A nanobody against a Streptomyces STAS domain protein

The target was a STAS domain-containing protein from Streptomyces. Its site combined a helical face with a neighbouring strand near the N-terminus.

Target sequence: MLLSHLFDGGVLIVRLHEGLDVGTRGAAVWEFEALLGSYRPRTVVMELPPAAGAAVVSTVLRAERLCRAAGASLALVARHLSEAQGALRSHGLEVHATASQAIQSVESARSDADRDAAAA

Starting nanobody: EVQLVESGGGLVQPGGSLTLSCAASGFTFSEAIMAWYRQAPGKKRELVAGVSKNGNKGYMDSVKGRFTISRDNAKNSVYLQMNSLRAEDTAVYYCAAEGIIGRSFTYWGQGTLVTVSS

Computed backbone of the complex, before any changes:
């Protein structure tokens, strides 16, 4: 399985598995977009596979655009060091070591934005 | 109770065709993402084709142009038309339902075997 998920409490957790490559990336992105449309999550946590390469990076960048268009926040998790972390950071995306850290980071940023909007 | 029952699998020669069917119950079918996955021996289960509640379709690259997914919301059924079959298409094919409001994960059928052999 290249993509698995769990939805709970407005949070969609998506795990990208090993085996995601150029030939399977399109199906994975299609599935992710379909899940966004059905669940309409507030927050997406995306966990990277251990040996993440270029196909994973492109999948994550596409997922980030889809989340932005849907009004969802995206948080990334990588439990293992990989070249994908550097590439994602070069595109301005933060990668956390745990799902808890990733969720906390996104929720803190969202709360600050809500506070700023209310003050205006 | 969610139930997904696949049918239509069998033995077919290379270049042949099969139609897989999946009958669904226990959820609002029209609101679900319906998909076909396959698993060959010793390999991970992979998404073959899917259709969203809005009718938008997705395919893995190796089956594009050969396989067609469709859904019939009146019959609570999803189909996979498989043409130009190859030995590499040999696998157990699973019907799946995803994105069901009030449910947290993917539901799976029992699978139907497709064997492509001379």

All structures and binding outcomes were computed, not measured. Numbering runs sequentially along each chain rather than by an antibody scheme.

In the starting model, binder Ile33 lay against target Trp30, Ala34 and Leu35, and binder Leu47 against Ala27 and Glu31. Target Glu31 accepted a hydrogen bond from framework Tyr37 but also sat near the like charge of binder Glu98. The backbones of binder Arg45, Arg103 and Ser104 bonded to target Met1, Tyr39 and Phe7, respectively.

Round 1 changed phenylalanine 105 to tyrosine, and the prediction classed it as strongly affinity-reducing. This CDR3 ring had only grazed target His5 and Tyr39, yet with a hydroxyl added the nanobody could not be placed reliably. Those light contacts did not explain the loss.

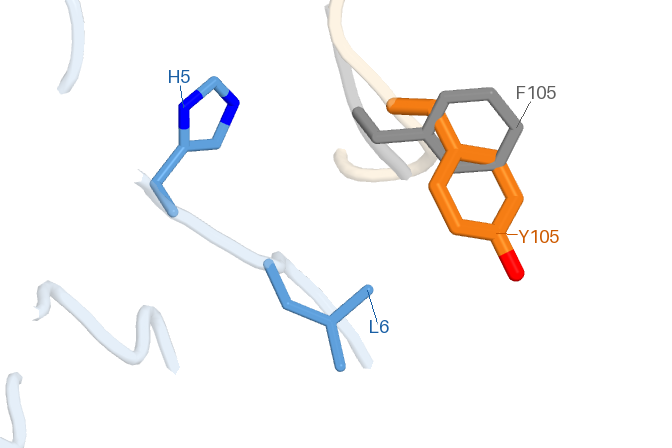
Phenylalanine 105 to tyrosine on the earlier pose, with the old side chain gray, the new one orange, and target His5 and Leu6 blue. Dashes in these pictures mark polar contacts in a single prediction; the text follows the consensus of the predictions, so the two can differ.

Round 2 combined asparagine 56 to isoleucine with serine 104 to valine, which was predicted to weaken binding greatly. Asn56 in CDR2 had brushed target Trp30, while Ser104 in CDR3 had bonded to the backbone of target Phe7. No dependable pose emerged. A branched valine might have crowded the strand, though either edit could have been responsible.

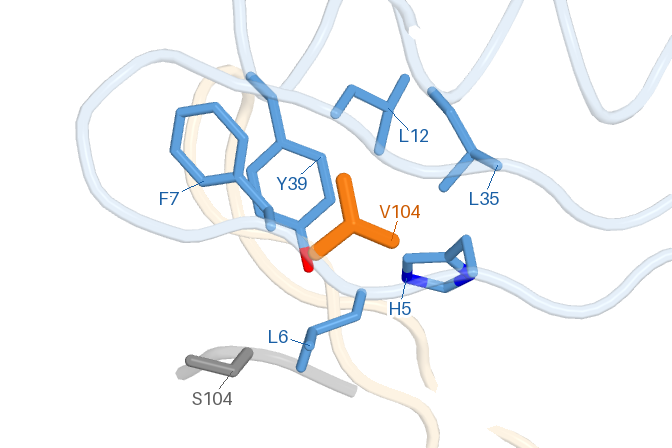
Serine 104 to valine on the earlier pose, near target His5, Leu6, Phe7 and Tyr39.

In round 3, the computed effect of glycine 58 to phenylalanine was highly favorable, and this became the working design. The CDR2 glycine had scarcely reached target Trp30, whereas the ring covered Gly26, Ala27 and Trp30. Binder Leu47 also settled against that tryptophan. Burying this nonpolar patch probably outweighed the loss of the bond from binder Tyr37 to target Glu31.

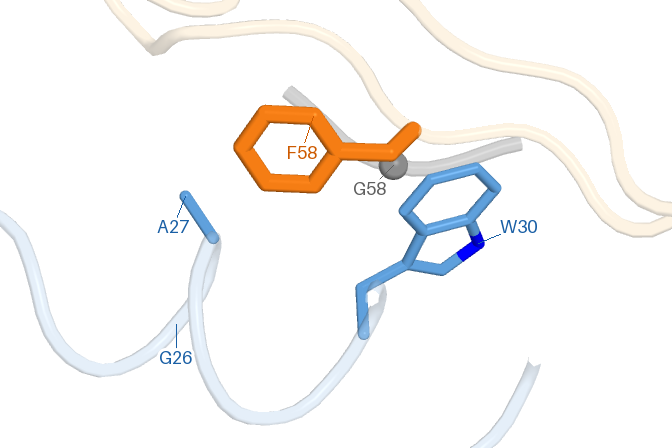
Glycine 58 to phenylalanine beside target Gly26, Ala27 and Trp30.

Round 4, phenylalanine 58 to asparagine with arginine 103 to proline, gave a large predicted affinity loss. The complex no longer had a convincing pose. Asparagine removed the ring from the target helix, and proline may have disturbed the CDR3 backbone that bonded to target Tyr39, but their effects were not separated.

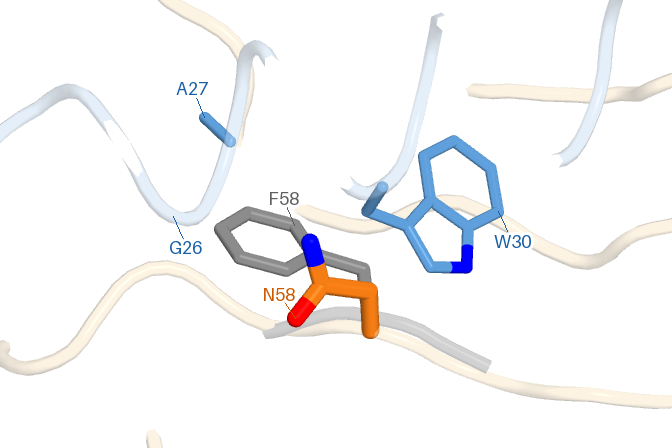
Phenylalanine 58 to asparagine on the earlier pose, with target Gly26, Ala27 and Trp30.

Round 5 paired glutamate 98 to tyrosine with arginine 103 to tyrosine, and modelling placed it about level with the working design, which was retained. Binder Tyr98 still rested on target His5 and Leu35, without the like charge beside Glu31, and Tyr103 kept the backbone bond to target Tyr39. Binder Tyr37 regained its hydrogen bond, to no evident net benefit.

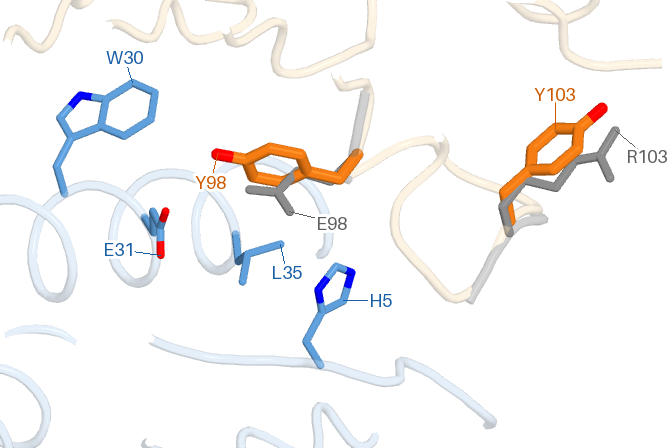
Glutamate 98 and arginine 103 to tyrosines, with target His5, Trp30, Glu31 and Leu35.

In round 6, the expected effect of serine 52 to glycine was much weaker binding. The CDR2 serine had only skimmed target Trp30 and Ala34, and the variant's placement was uncertain. Glycine perhaps loosened the loop.

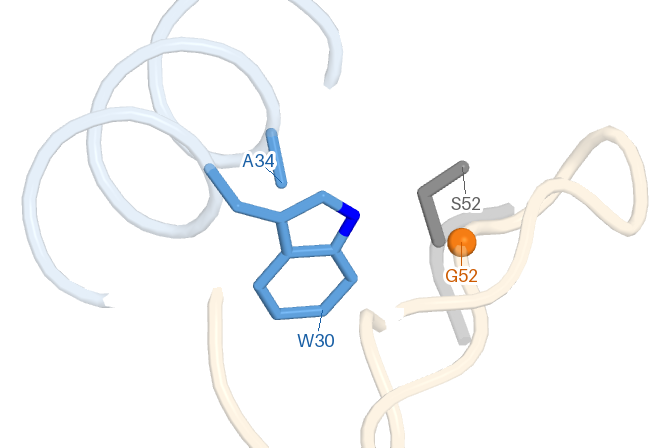
Serine 52 to glycine on the earlier pose, near target Trp30 and Ala34.

Round 7, phenylalanine 105 to proline, was predicted to be roughly affinity-neutral and was not kept. Proline made no lasting target contact. Binder Arg45 lost its bond to target Met1, and binder Glu98 its packing on His5 and Leu35. New CDR2 contacts with target Trp30, Ala34 and Ser38 may have compensated.

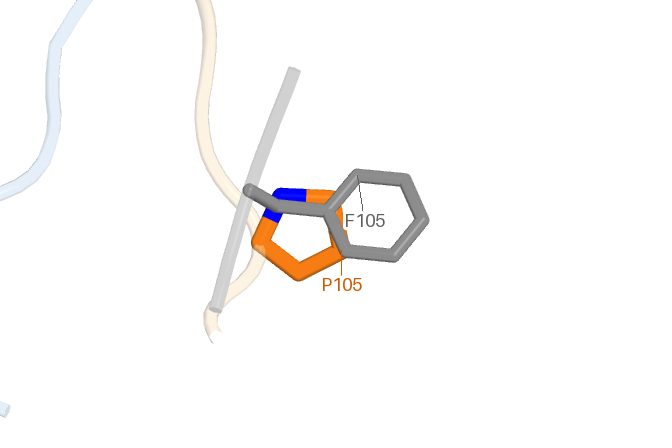
Phenylalanine 105 to proline, with the old binder laid onto the new pose.

In round 8, serine 104 to glutamate sharply weakened modelled binding. No trustworthy pose remained. The serine had sat backbone to backbone with target Phe7, probably leaving little room for a long, charged side chain.

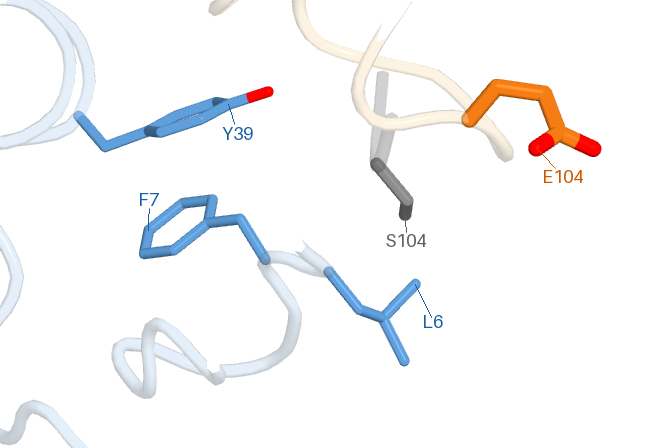
Serine 104 to glutamate on the earlier pose, beside target Leu6, Phe7 and Tyr39.

In round 9, the predicted effect of arginine 103 to leucine was severely detrimental. The backbone bond to target Tyr39 gave way to a glancing contact. Tyrosine had preserved that bond in round 5, so loop geometry seemed a likelier cause than the missing charge.

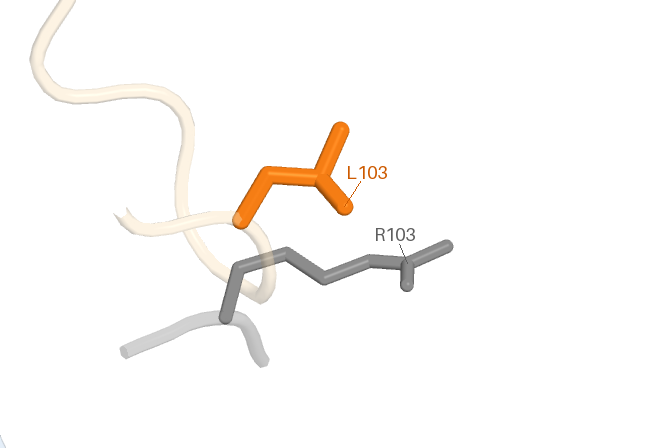
Arginine 103 to leucine in close-up.

Round 10, lysine 57 to tryptophan, brought a steep loss in predicted affinity. The CDR2 lysine had been at the fringe of target Trp30, and the variant could not be positioned with confidence. So slight a contact offered no clear explanation.

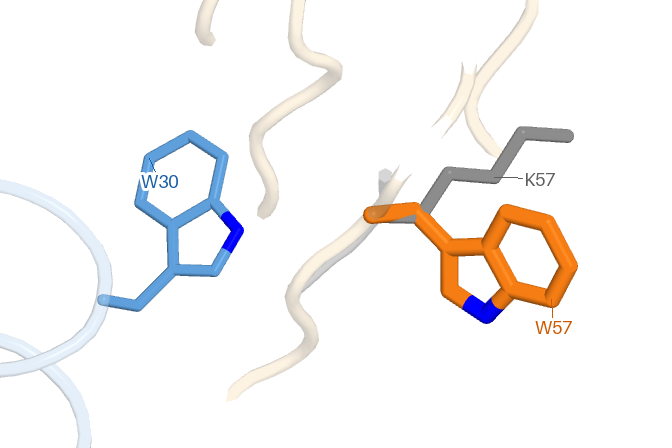
Lysine 57 to tryptophan on the earlier pose, near target Trp30.

Round 11 joined binder glutamate 31 to serine with serine 104 to glutamate, and the calculation put it far below the working design. The CDR1 glutamate had only grazed target Ser38. The pose was unreliable, as it had been with Glu104 alone, so little could be learned about the CDR1 edit.

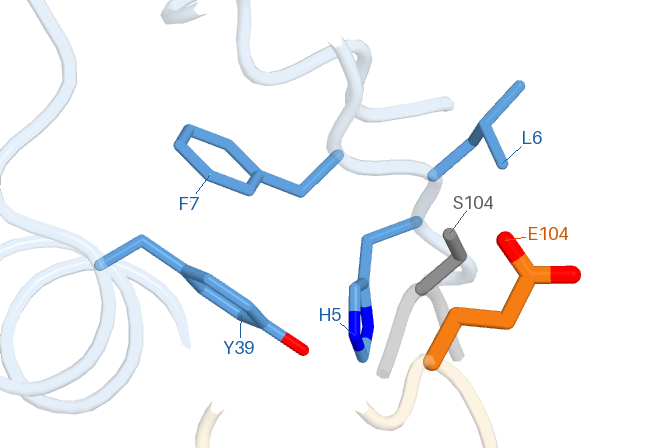
Serine 104 to glutamate with target His5, Leu6, Phe7 and Tyr39.

In round 12, glycine 50 to alanine with isoleucine 100 to leucine was expected to make binding much weaker. Gly50 in CDR2 had lightly touched target Trp30, and Ile100 in CDR3 target Tyr39. Conservative as both edits were, they left no credible pose, and the contacts did not show why.

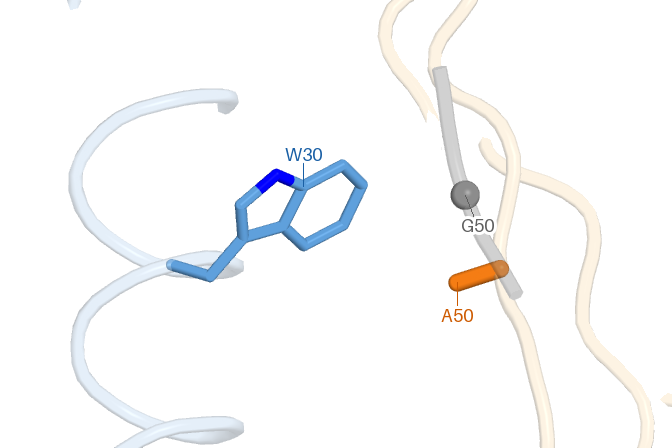
Glycine 50 to alanine beside target Trp30.

Round 13 combined serine 104 to glycine with phenylalanine 105 to tyrosine, and the prediction classed it as affinity-enhancing. Both edits joined Phe58 in the working design. Gly104 kept the backbone pairing with target Phe7, while Tyr105 brushed target His5, Leu6 and Tyr39. Binder Gly99 gained a backbone bond to target Tyr39, and binder Tyr37 recovered its bond to Glu31. Since Tyr105 alone had fared badly in the starting design, glycine may have let the loop accommodate it, although Phe58 was now present too.

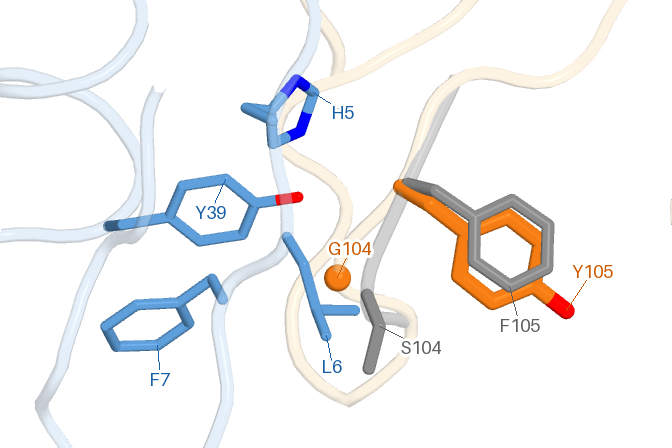
Serine 104 to glycine and phenylalanine 105 to tyrosine, with target His5, Leu6, Phe7 and Tyr39.

In round 14, glycine 104 to alanine weakened predicted binding. The pairing with target Phe7 survived, but binder Gly99 lost its bond to target Tyr39. That one methyl group did this suggested the loop depended on glycine's small size or backbone freedom.

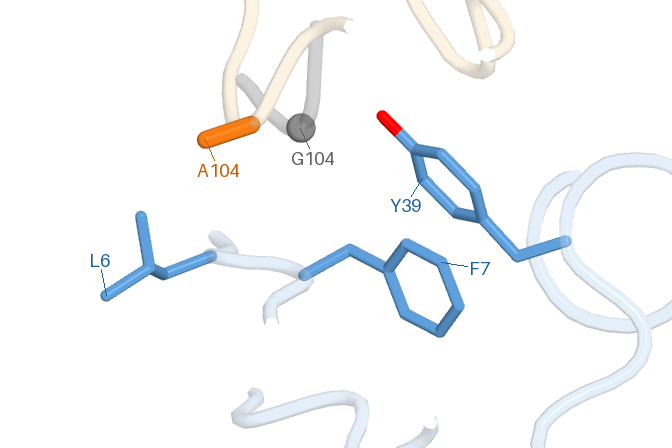
Glycine 104 to alanine beside target Leu6, Phe7 and Tyr39.

In round 15, the modelled effect of glutamate 98 to tyrosine was about neutral, and glutamate stayed. Either side chain lay against target His5, Glu31 and Leu35. Removing the like charge brought no clear gain, so reaching this patch seemed to matter more than the repulsion.

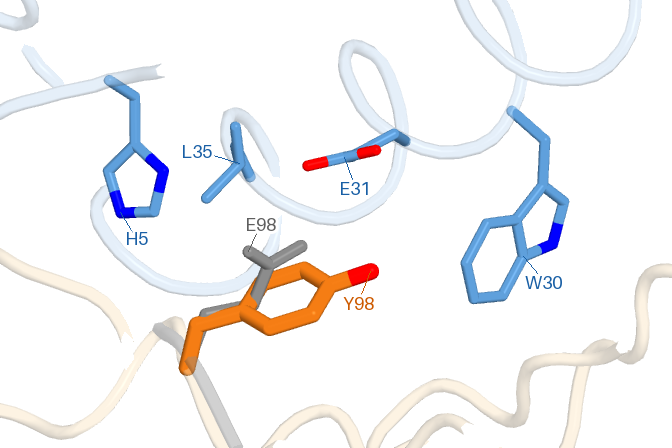
Glutamate 98 to tyrosine with target His5, Trp30, Glu31 and Leu35.

Round 16, glutamate 98 to aspartate with arginine 103 to serine, produced a large drop in predicted affinity. The shorter Asp98 hardly reached target His5 and Leu35, while Ser103 kept its backbone bond to target Tyr39. Binder Arg45, Gly99 and Gly104 all lost their backbone bonds to the target. Lost reach at position 98 was a plausible cause, but neither edit was tested alone.

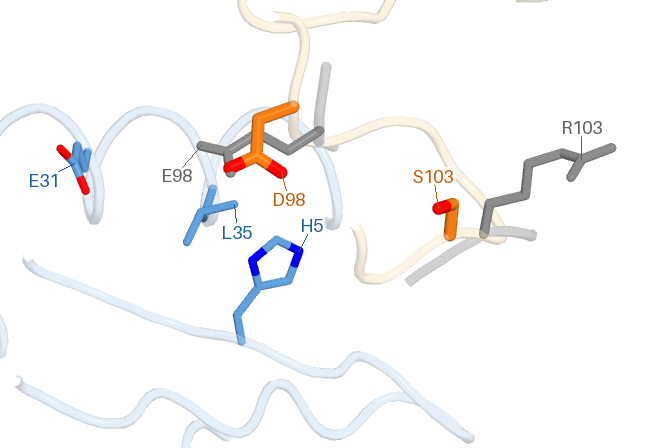
Glutamate 98 to aspartate and arginine 103 to serine, with target His5, Glu31 and Leu35.

Round 17 changed both asparagine 56 and lysine 57 to phenylalanine, and modelling ranked the pair far below the working design. Both original residues had lain at the edge of target Trp30, and the variant found no reliable pose. Being near that tryptophan was apparently not enough to make an aromatic useful.

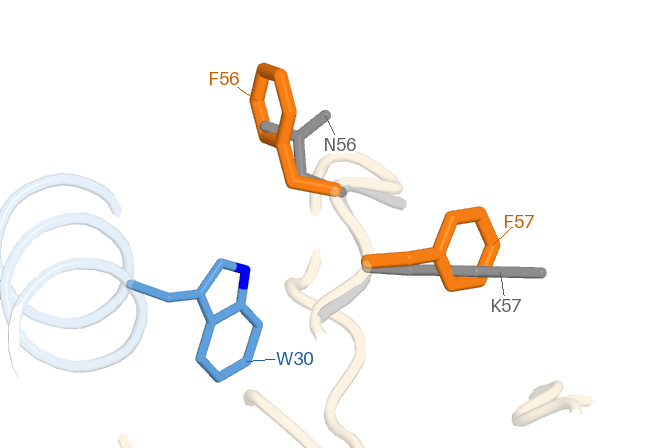
Asparagine 56 and lysine 57 to phenylalanines on the earlier pose, near target Trp30.

In round 18, the expected result of lysine 53 to threonine with glycine 99 to phenylalanine was far weaker binding. Thr53 in CDR2 turned a faint contact with target Ser38 into a hydrogen bond, but Phe99 lost the backbone bond to target Tyr39. The nanobody shifted, gaining bonds to target His5 and Trp30 while losing its framework bonds to Met1 and Glu31. Bulk at position 99 may have displaced it, though the pairing left that uncertain.

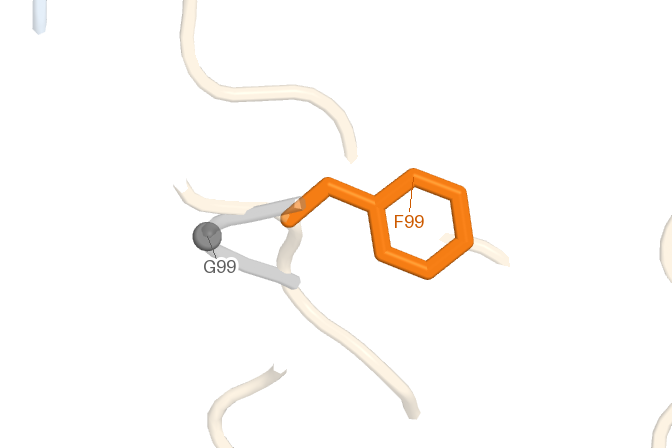
Glycine 99 to phenylalanine, with the old binder laid onto the new pose.

The best design came from round 13 and carried glycine 58 to phenylalanine, serine 104 to glycine and phenylalanine 105 to tyrosine. Its interface was modelled with confidence, and its predicted binding was far better than at the start.

Final sequence: EVQLVESGGGLVQPGGSLTLSCAASGFTFSEAIMAWYRQAPGKKRELVAGVSKNGNKFYMDSVKGRFTISRDNAKNSVYLQMNSLRAEDTAVYYCAAEGIIGRGYTYWGQGTLVTVSS

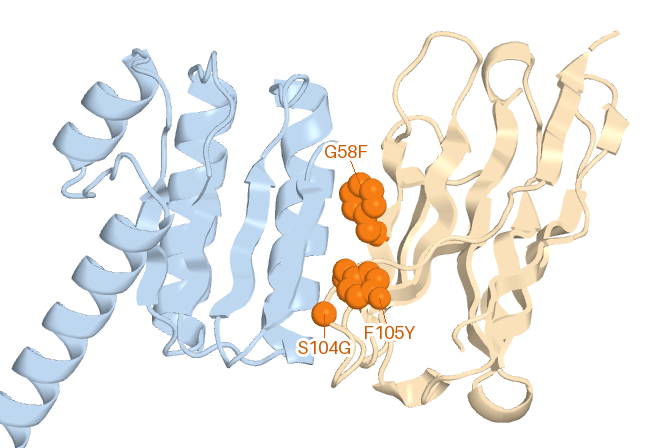
The final complex, with the target pale blue, the binder pale orange and the changed side chains as orange spheres.

Against this target, the predictions favored nonpolar cover for the helix around Trp30, supplied by binder Ile33, Leu47 and an aromatic ring at 58. Binder position 98 appeared to need the reach of glutamate or tyrosine to meet target His5 and Leu35. The framework contributed too, with Tyr37 bonding to target Glu31, and Arg45 and Trp108 holding target Met1.

They also favored a CDR3 that bound through its backbone, with glycine at 104 pairing with target Phe7, and Gly99 and Arg103 bonding to target Tyr39. Tyrosine at binder position 105 was supported only alongside Gly104 and Phe58. The binder edits to avoid were larger side chains at 104, leucine at 103, glycine at 52 and tryptophan at 57, and, less certainly because they came in pairs, hydrophobic residues at 56, a shorter side chain at 98 and bulk at 99.